Mutations in an antibody Fv against a gliding motility-associated protein

The binder covers a surface made mostly of β-strands and their adjoining loops, where charged side chains lie among hydrophobic ones. The target is a gliding motility-associated C-terminal domain-containing protein from Bacteroidota, possibly just one domain of it, and the binder is an antibody Fv with chains VH and VL. All structures and binding effects described here are computed predictions, not measurements.

Target sequence: MIQNETEETEIRQPTFSIPNIFTPNGDNINDFFVIEQIPDIESSHLYIYNLSGRVLYEKMNYKNDWNGNHLPDGVYLYIYKFIYKGNEFIRKGTLTIKRR

Starting design: VH: QVQLTESGPGLVAPSQSLSITCTVSGFSLTSADVHWVRQPPGKGLEWLVVIESDGSTAYNSALKSRLSISKDNSKSQVFLKMNSLQTDDTAMYYCARLGNRYYWGQGTTLTVSS VL: DIELTQSPATLSVTPGDSVSLSCRASQSIGAFLHWYQQKSHESPRLLIKYAKYLQSGIPSRFSGSGSGTDFTLSINSVETEDFGMYFCQQSELNPWTFGGGTKLEIK

Structure prediction before any mutation:
């Protein structure tokens, strides 16, 4: 097999942590929604939705500084769109806000 | 090799409907998004609509009442329909795979004229 | 909708000149900006994706820069095959939008 028949190198989605829960109760433990930062992310966009699909929070180039505002405790959805090494990737999941 | 090919009616009277088919090869419609873009003669490009790999869609808000998109994954075909054509809908219509890799069809001309 | 404003509308140059083409977005789009070349009677050809990533097969005399609202396509030492239209396009927000284009022509 000639290597030239598969010339394009596929950039794979990077591995990093996005939590499914945080506890913004002011105790300095998990008070913010923190996405693990890795090198080579050029740009990102975070969206937080309620279960009916309404956008409640969005942020270009999220800085790990969102405390859930005054949203009630409960289950929400996130979409995290980002550019990594010239390719776009999307992570999706659920997010639980629990103060008590 | 990736290829996208548009086929459509060429000439249509005002108020009629447009149906254009994009036939793809070299990739699966379940693994890539397909977009439609048009270009009036001598003018710039206008994005129309996307159908995503999972079947989700998003439309140009100015045109959404007249547009619909669907696909048949097993036939490798994407279908664009536009109703209530007017003369200013005259354009080259392209289908394209726009994502981590970028592939454009050659386009098909639509002329809307009496 | 996000408006992309390209300038200049026309750029007349002699082969060998170096040029810069501007694209300005009406709101921040991060790095979700792409550059295309289009020659007469052809489909658009992707040059640069995500502001600065040169595509395979595109000559290294092409480069892109910028983030947020201000973006630049640069061509170092224009060659005769470079004449044609250049468009920017954003993919941050639906609907995706294109700039009005810059025509690069021989002086």
């Amino acid at each position: 097999m000639i290597q030239n028949e598969t010339e394009e190198t596929e950039i794979r989605q990077p591995t990093f942590s996005i939590p499914n829960i945080f506890t913004p109760n002011g105790d300095n433990i998990n008070d913010f929604f923190v996405i693990e930062q890795i090198p080579d992310i050029e740009s990102s966009h975070l969206y937080i939705y309620n279960l009916s699909g309404r956008v409640l929070y969005e942020k270009m180039n999220y800085k790990n500084d969102w405390n859930g505002n005054h949203l009630p405790d409960g289950v929400y959805l996130y979409i995290y769109k980002f550019i990594y090494k010239g390719n776009e990737f999307i992570r999706k999941g659920t997010l639980t806000i629990k103060r008590r | 090799q990736v290829q996208l090919t548009e086929s459509g009616p060429g000439l249509v009277a005002p108020s009629q409907s447009l149906s254009i088919t994009c036939t793809v090869s070299g990739f699966s419609l379940t693994s890539a998004d397909v977009h439609w873009v048009r270009q009036p003669p001598g003018k710039g490009l206008e994005w129309l609509v996307v159908i995503e790999s999972d079947g989700s869609t998003a439309y140009n808000s100015a045109l959404k009442s007249r547009l619909s998109i669907s696909k048949d994954n097993s036939k490798s075909q994407v279908f664009l329909k536009m109703n209530s054509l007017q003369t200013d809908d005259t354009a080259m219509y392209y289908c394209a795979r726009l994502g981590n890799r970028y592939y454009w069809g050659q386009g098909t001309t639509l002329t809307v004229s009496s | 909708d996000i408006e992309l404003t390209q300038s200049p509308a026309t750029l007349s140059v002699t082969p060998g000149d170096s040029v810069s083409l501007s694209c300005r977005a009406s709101q921040s789009i991060g790095a979700f900006l792409h550059w295309y070349q289009q020659k007469s009677h052809e489909s658009p050809r992707l040059l640069i994706k995500y502001a600065k990533y040169l595509q395979s097969g595109i000559p290294s005399r092409f480069s892109g820069s910028g983030s947020g609202t201000d973006f630049t396509l640069s061509i170092n030492s224009v060659e005769t095959e470079d004449f044609g239209m250049y468009f920017c396009q954003q993919s941050e927000l639906n609907p995706w939008t294109f700039g009005g284009g810059t025509k690069l022509e021989i002086k």

Residues are numbered sequentially along each chain, not by an antibody convention. Each mutant is made from the running best and compared with it, and its mutations carry forward only if it becomes the new running best.

(1) Leucine in place of VH Arg101, with methionine in place of VL Tyr50, is predicted to be very harmful. Arg101 only grazes target Glu8 and Glu10, whereas Tyr50 packs against target Ile83, Gly86, Asn87 and Glu88 and hydrogen-bonds to Glu88. The mutant has no reliable pose. Losing the tyrosine's ring and hydroxyl is the likelier cause, though the mutations are not separated.

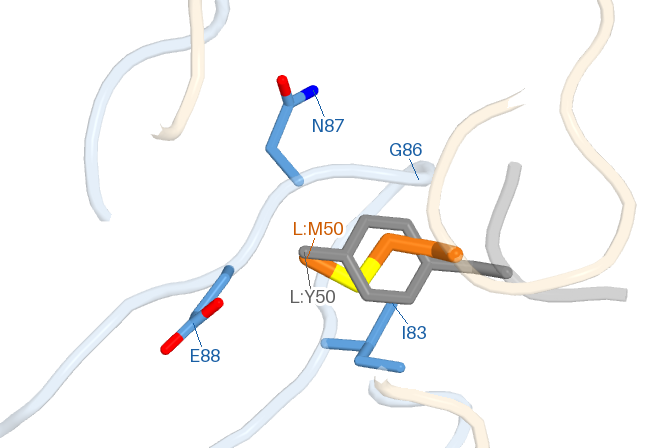
Methionine in place of VL Tyr50 near target Ile83, Gly86, Asn87 and Glu88, with the old side chain gray, the new one orange and target residues blue. Dashes in these pictures mark polar contacts in a single prediction; the discussion ignores those that don't recur across predictions.

(2) With asparagine in place of VL Tyr53, predicted binding is sharply reduced. This CDR-L2 tyrosine hydrogen-bonds to target Glu42 and lies against Glu42, Lys85 and Gly86. The mutant cannot be placed with confidence. Asparagine can also donate a hydrogen bond, but probably lacks the reach and flat surface of a ring.

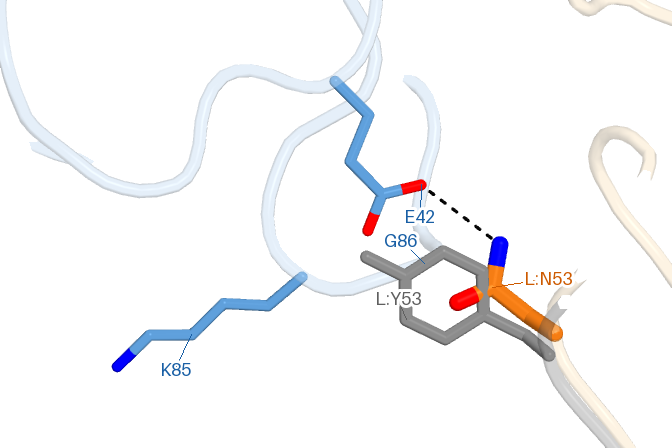
Asparagine in place of VL Tyr53, with target Glu42, Lys85 and Gly86.

(3) Tryptophan in place of VL Ile29 is predicted to be damaging. Ile29, in CDR-L1, makes only marginal contact with target Met60, and the mutant's position on the target is uncertain. So small a contact does not explain the loss; the bulky indole may distort the loop.

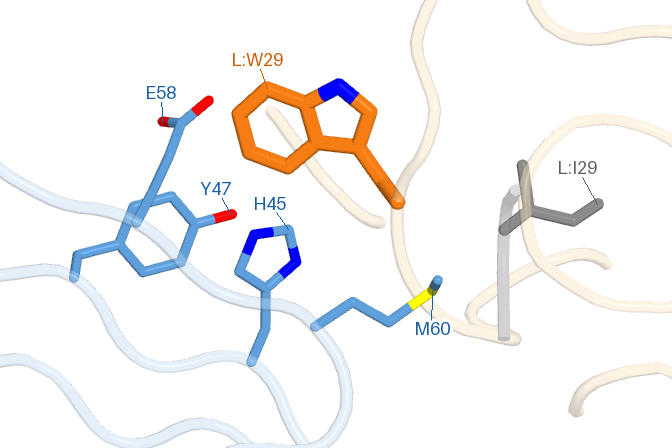
Tryptophan in place of VL Ile29, with target His45, Tyr47, Glu58 and Met60.

(4) For threonine in place of VH Asn100, the predicted effect is strongly negative. Asn100, in CDR-H3, rests on target Asn87 and hydrogen-bonds to the backbone of Glu88. No dependable pose emerges for the mutant. The shorter, β-branched threonine presumably cannot reproduce the amide's geometry against that strand.

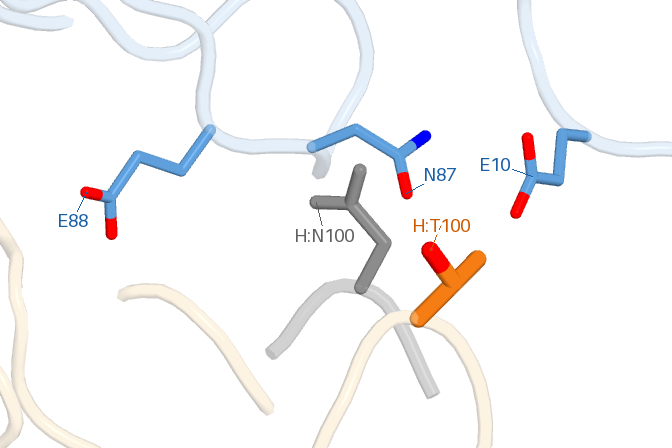
Threonine in place of VH Asn100, with target Glu10, Asn87 and Glu88.

(5) Threonine in place of VL Ser91 is predicted to be harmful. The CDR-L3 serine just brushes target Lys81 and Glu88, and the mutant's binding mode is unresolved. The contacts offer little explanation, although an extra methyl group could crowd neighbouring residues.

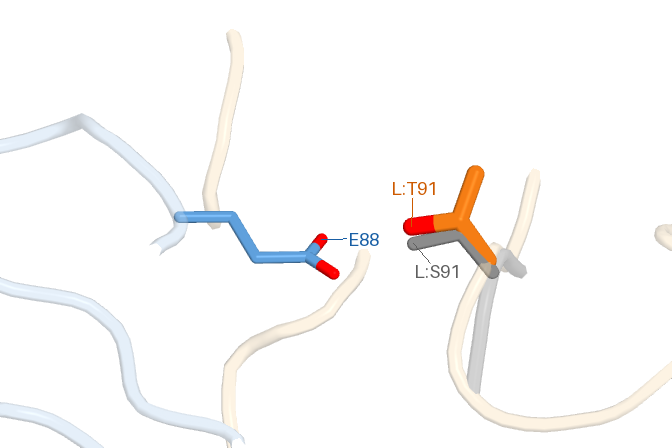
Threonine in place of VL Ser91, with target Glu88.

(6) The next mutant has aspartate in place of VH Asn100, glutamine in place of VL Tyr53 and threonine in place of VL Ser91, and predicted binding is greatly reduced. It has no trustworthy pose. Aspartate gives up the amide donor and brings negative charge near target Glu88, glutamine removes the ring beside target Glu42, and Thr91 is already unfavorable alone. Any of these may contribute.

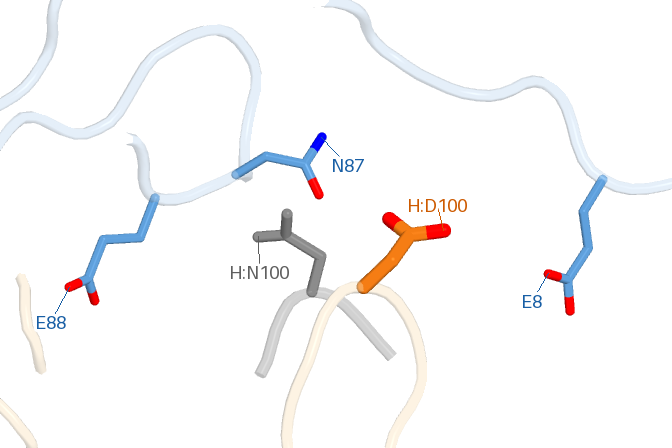
Aspartate in place of VH Asn100, laid onto the earlier design's pose, with target Glu8, Asn87 and Glu88.

(7) Glutamine in place of VH Tyr103, threonine in place of VL Phe32 and histidine in place of VL Tyr50 are together predicted to be very damaging. Tyr103 has no lasting target contact, but Phe32 packs against target Lys81, Ile83 and Glu88, and Tyr50 shares the last two. The modelled complex becomes unreliable, plausibly because both rings over Ile83 give way to smaller, more polar groups.

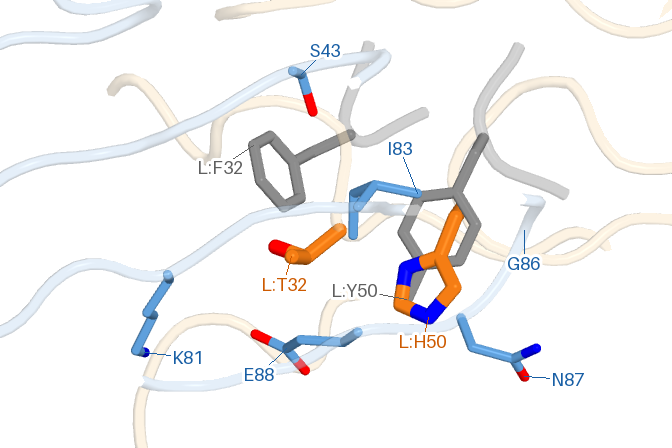
Histidine in place of VL Tyr50 and threonine in place of VL Phe32, with target Ser43, Lys81, Ile83, Gly86, Asn87 and Glu88.

(8) Asparagine in place of VL Lys52 has a large negative predicted effect. The CDR-L2 lysine forms a salt bridge with target Glu42, which a short, neutral amide cannot do. The mutant finds no convincing pose, suggesting that this charge pair helps to position the starting design.

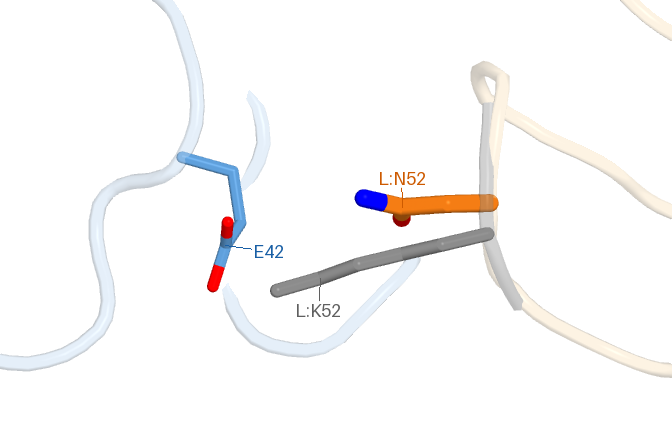
Asparagine in place of VL Lys52, with target Glu42.

(9) Lysine in place of VH Ser28, with threonine in place of VL Glu92, is predicted to be helpful. Neither residue at VH position 28 holds a target contact. Glu92, in CDR-L3, forms a salt bridge with target Lys81. Thr92 gives this up, but keeps the hydrogen bond to target His45, the backbone bond to Lys81 and the packing on Met60, and adds a backbone bond to His45. VL Phe32 also gains target Met60, and VL Leu93 gains His45. The smaller side chain may let the loops settle closer, though its effect is not isolated. This mutant becomes the running best.

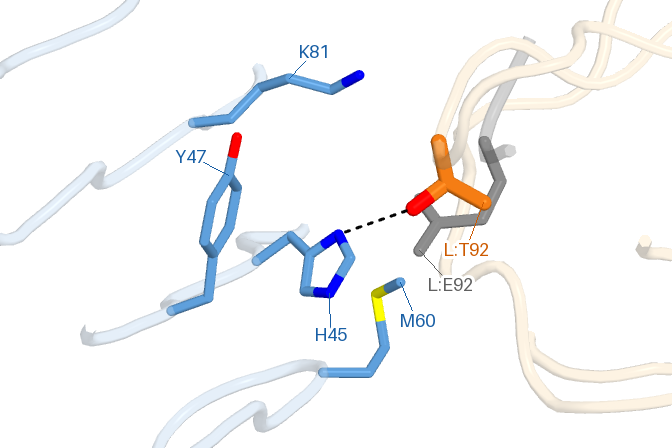
Threonine in place of VL Glu92, with target His45, Tyr47, Met60 and Lys81.

(10) With histidine in place of VL Tyr53, predicted binding is improved. Histidine keeps the hydrogen bond to target Glu42 and the packing on Glu42 and Gly86, but loses Lys85, while VL Phe32 gains target His45. Unlike asparagine, it remains an aromatic ring with a donor, which probably preserves the fit; why it outperforms tyrosine here is unclear. The mutation is carried forward.

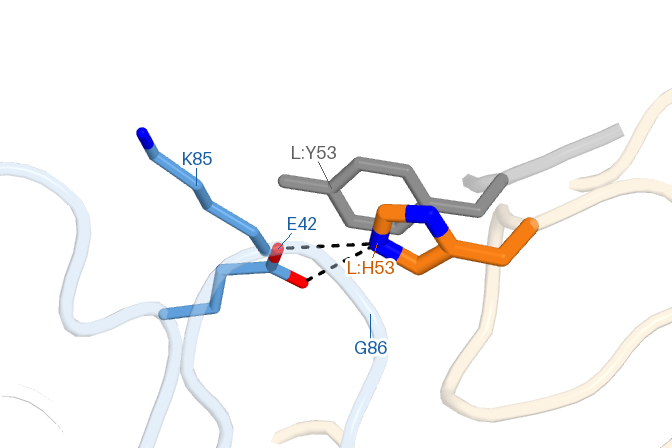
Histidine in place of VL Tyr53, with target Glu42, Lys85 and Gly86.

(11) Phenylalanine in place of VH Gly99 is predicted to be advantageous. The CDR-H3 glycine has no stable target contact, whereas the new ring packs against target Glu88 and Ile90. Covering this nonpolar surface apparently outweighs the loss of a backbone hydrogen bond from VL Ser91 to target Lys81. Phe99 joins the running best.

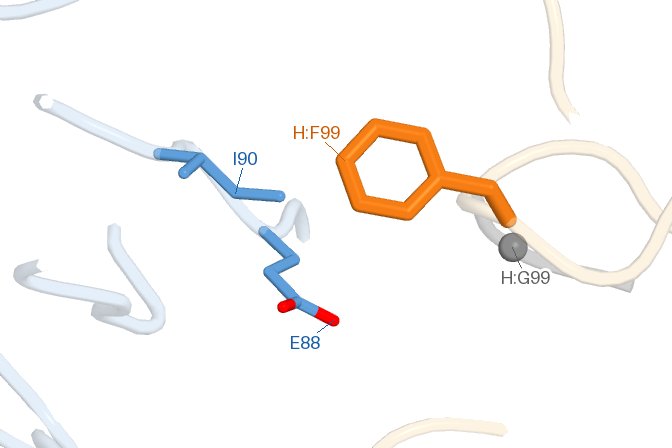
Phenylalanine in place of VH Gly99, with target Glu88 and Ile90.

(12) For proline in place of VH Phe99 and isoleucine in place of VH Arg101, the predicted effect is negative. Proline loses target Ile90 and scarcely reaches Glu88. Arg101 by now packs against target Glu8 and forms a salt bridge with it, and isoleucine does neither. The pose shifts: VL Phe32 trades target His45 for Phe82, VL Ser91 regains its bond to target Lys81, and VL Lys49 loses its hydrogen bond to target Asn87. Either CDR-H3 mutation could be responsible.

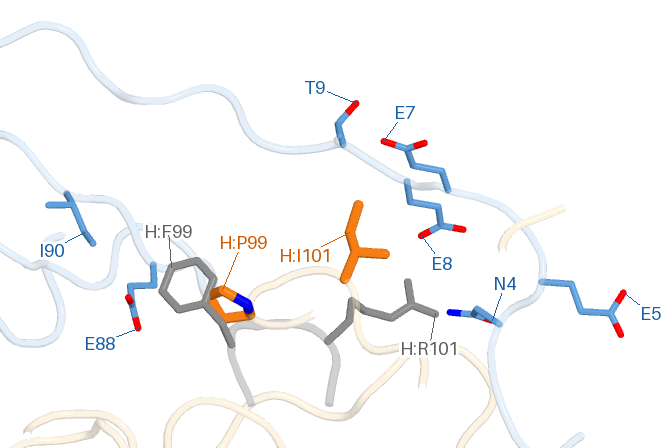
Isoleucine in place of VH Arg101 and proline in place of VH Phe99, with target Glu7, Glu8, Thr9, Glu88 and Ile90.

(13) Proline in place of VH Ser53, tyrosine in place of VH Arg101 and threonine in place of VL Leu93 are jointly predicted to be helpful. Tyr101 exchanges the salt bridge with target Glu8 for packing on Glu8 and Thr9 and a hydrogen bond to the Thr9 backbone. VH Tyr103 leaves target Glu5 and hydrogen-bonds to Glu8. VH position 53 stays out of steady contact, and VL position 93 remains peripheral. A better hold on the target's acidic N-terminal segment is a plausible cause, but no single mutation can be credited. All three are carried forward.

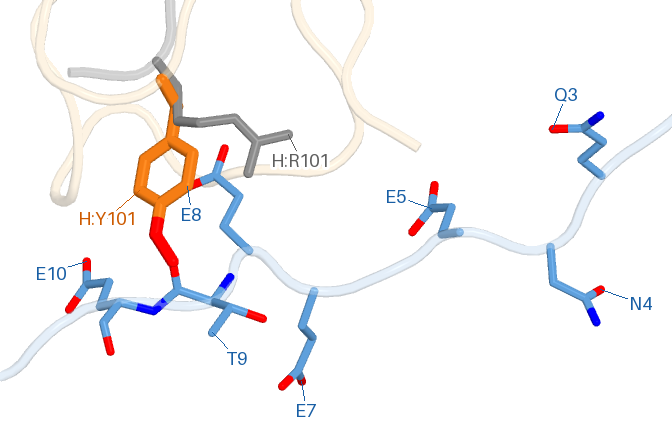
Tyrosine in place of VH Arg101, with target Glu5, Glu7, Glu8, Thr9 and Glu10.

(14) Tyrosine in place of VL Phe32 is predicted to be highly damaging. Phe32, in CDR-L1, now nestles among target Ser43, Ser44, His45, Met60, Lys81, Ile83 and Glu88. Tyrosine hydrogen-bonds to the Lys81 backbone but retains packing only on Met60, Ile83 and Glu88. The binder shifts, and VH Tyr103 loses its bond to target Glu8. The site appears too snug for an added hydroxyl.

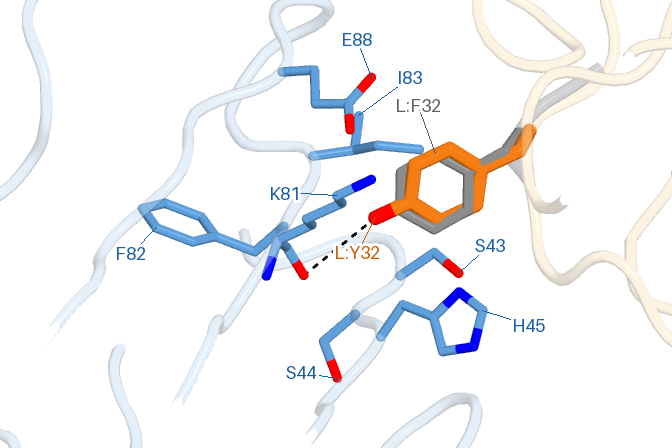
Tyrosine in place of VL Phe32, with target Ser43, Ser44, His45, Lys81, Ile83 and Glu88.

(15) With arginine in place of VH Gly26 and asparagine in place of VH Tyr101, predicted binding is essentially unchanged. VH position 26 makes no steady contact either way. Asn101 packs on target Glu7 instead of Glu8 and Thr9, and the hydrogen bonds to the Thr9 backbone and from VH Tyr103 to Glu8 disappear. This segment seems to accept more than one arrangement. The running best stays.

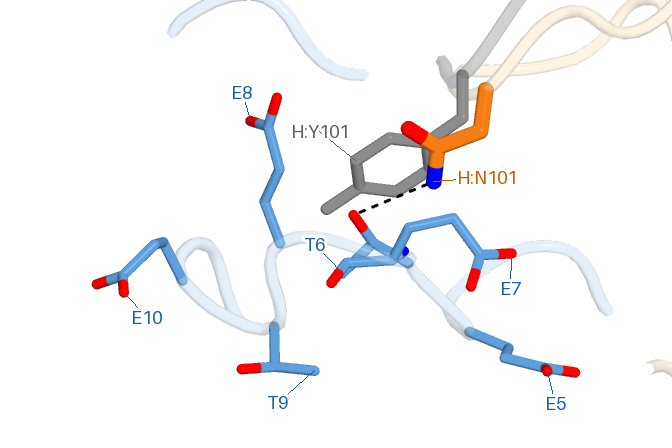
Asparagine in place of VH Tyr101, with target Glu7, Glu8, Thr9 and Glu10.

(16) Leucine in place of VH Tyr101, methionine in place of VL Ile29 and arginine in place of VL Tyr50 have a strongly negative predicted effect. The mutant cannot be docked reliably. Tyr101's contacts with target Glu8 and Thr9 look dispensable, and Ile29 only skims target Met60, so suspicion falls on Tyr50. Arginine could pair with target Glu88, but probably cannot replace the ring against Ile83 and Asn87. The combination leaves this unproven.

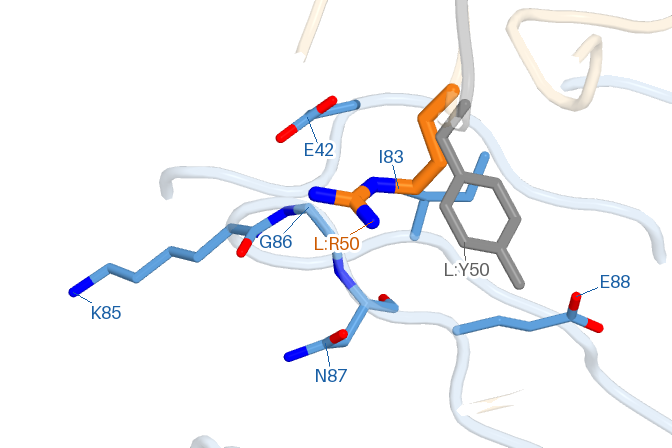
Arginine in place of VL Tyr50, laid onto the earlier design's pose, with target Ile83, Gly86, Asn87 and Glu88.

(17) Tyrosine in place of VL His53, a reversion, is predicted to be tolerated, with no clear gain or loss. Both rings hydrogen-bond to target Glu42 and pack on Glu42 and Gly86. Tyrosine recovers Lys85, and VH Asn100 and Tyr101 pick up target Ile11. Histidine's earlier advantage may therefore depend on the surrounding sequence. The running best keeps His53.

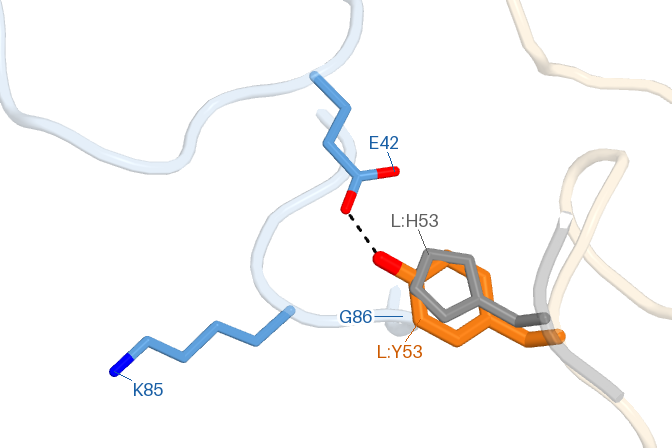
Tyrosine in place of VL His53, with target Glu42, Lys85 and Gly86.

(18) With alanine in place of VL Gly30, predicted binding is greatly reduced. The CDR-L1 glycine lightly touches target Ser43, Met60 and Asn61. Alanine packs on Met60, but VL Phe32 loses Ser43 and Met60, and VH Tyr103 loses its bond to target Glu8. The methyl group probably keeps Phe32 from seating fully.

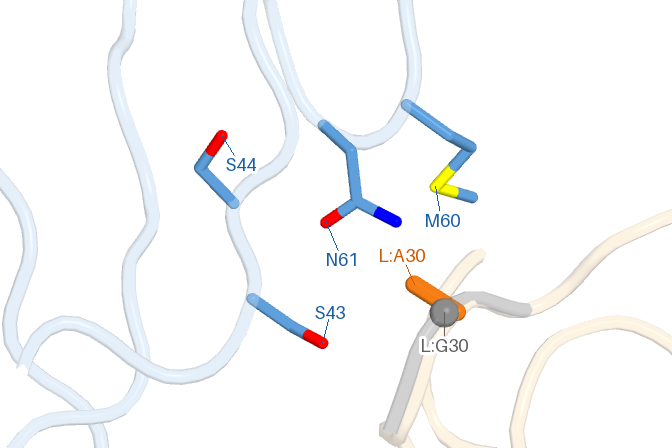
Alanine in place of VL Gly30, with target Ser43, Ser44, Met60 and Asn61.

The overall best is mutant 13, which has a confidently modelled interface and much better predicted binding than the start. It carries Lys28, Pro53, Phe99 and Tyr101 in VH, and His53, Thr92 and Thr93 in VL.

Final design: VH: QVQLTESGPGLVAPSQSLSITCTVSGFKLTSADVHWVRQPPGKGLEWLVVIEPDGSTAYNSALKSRLSISKDNSKSQVFLKMNSLQTDDTAMYYCARLFNYYYWGQGTTLTVSS VL: DIELTQSPATLSVTPGDSVSLSCRASQSIGAFLHWYQQKSHESPRLLIKYAKHLQSGIPSRFSGSGSGTDFTLSINSVETEDFGMYFCQQSTTNPWTFGGGTKLEIK

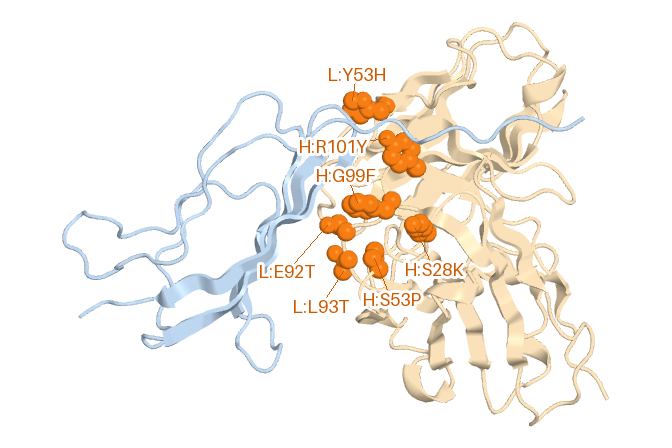
The whole final complex, with the target pale blue, the binder pale orange and the side chains that differ from the start as orange spheres.

Against this target, the predictions favor aromatic side chains over the strands, supported by well-placed hydrogen bonds. They favor phenylalanine at VL 32, among target His45, Met60, Lys81 and Ile83, and a large hydrophobic ring at VH 99, over target Glu88 and Ile90. Asparagine suits VH 100, beside the target Glu88 backbone, and histidine or tyrosine suits VL 53, at target Glu42. Tyrosine at VL 50 and threonine at VL 92, the latter against target Tyr47 and Met60 in the final model, are also favored, though tested only in combinations. Near target Glu8, VH Arg97 supplies a salt bridge and VH Tyr103 a hydrogen bond, while VH 101 appears to accept tyrosine or asparagine.

The predictions disfavor added bulk at VL 29, 30 and 91, a hydroxyl on VL Phe32, a small amide at VL 53 and threonine at VH 100. They also favor keeping VL Lys52, although its salt bridge is not among the final contacts. A new contact is not worth having if it unseats VL Phe32.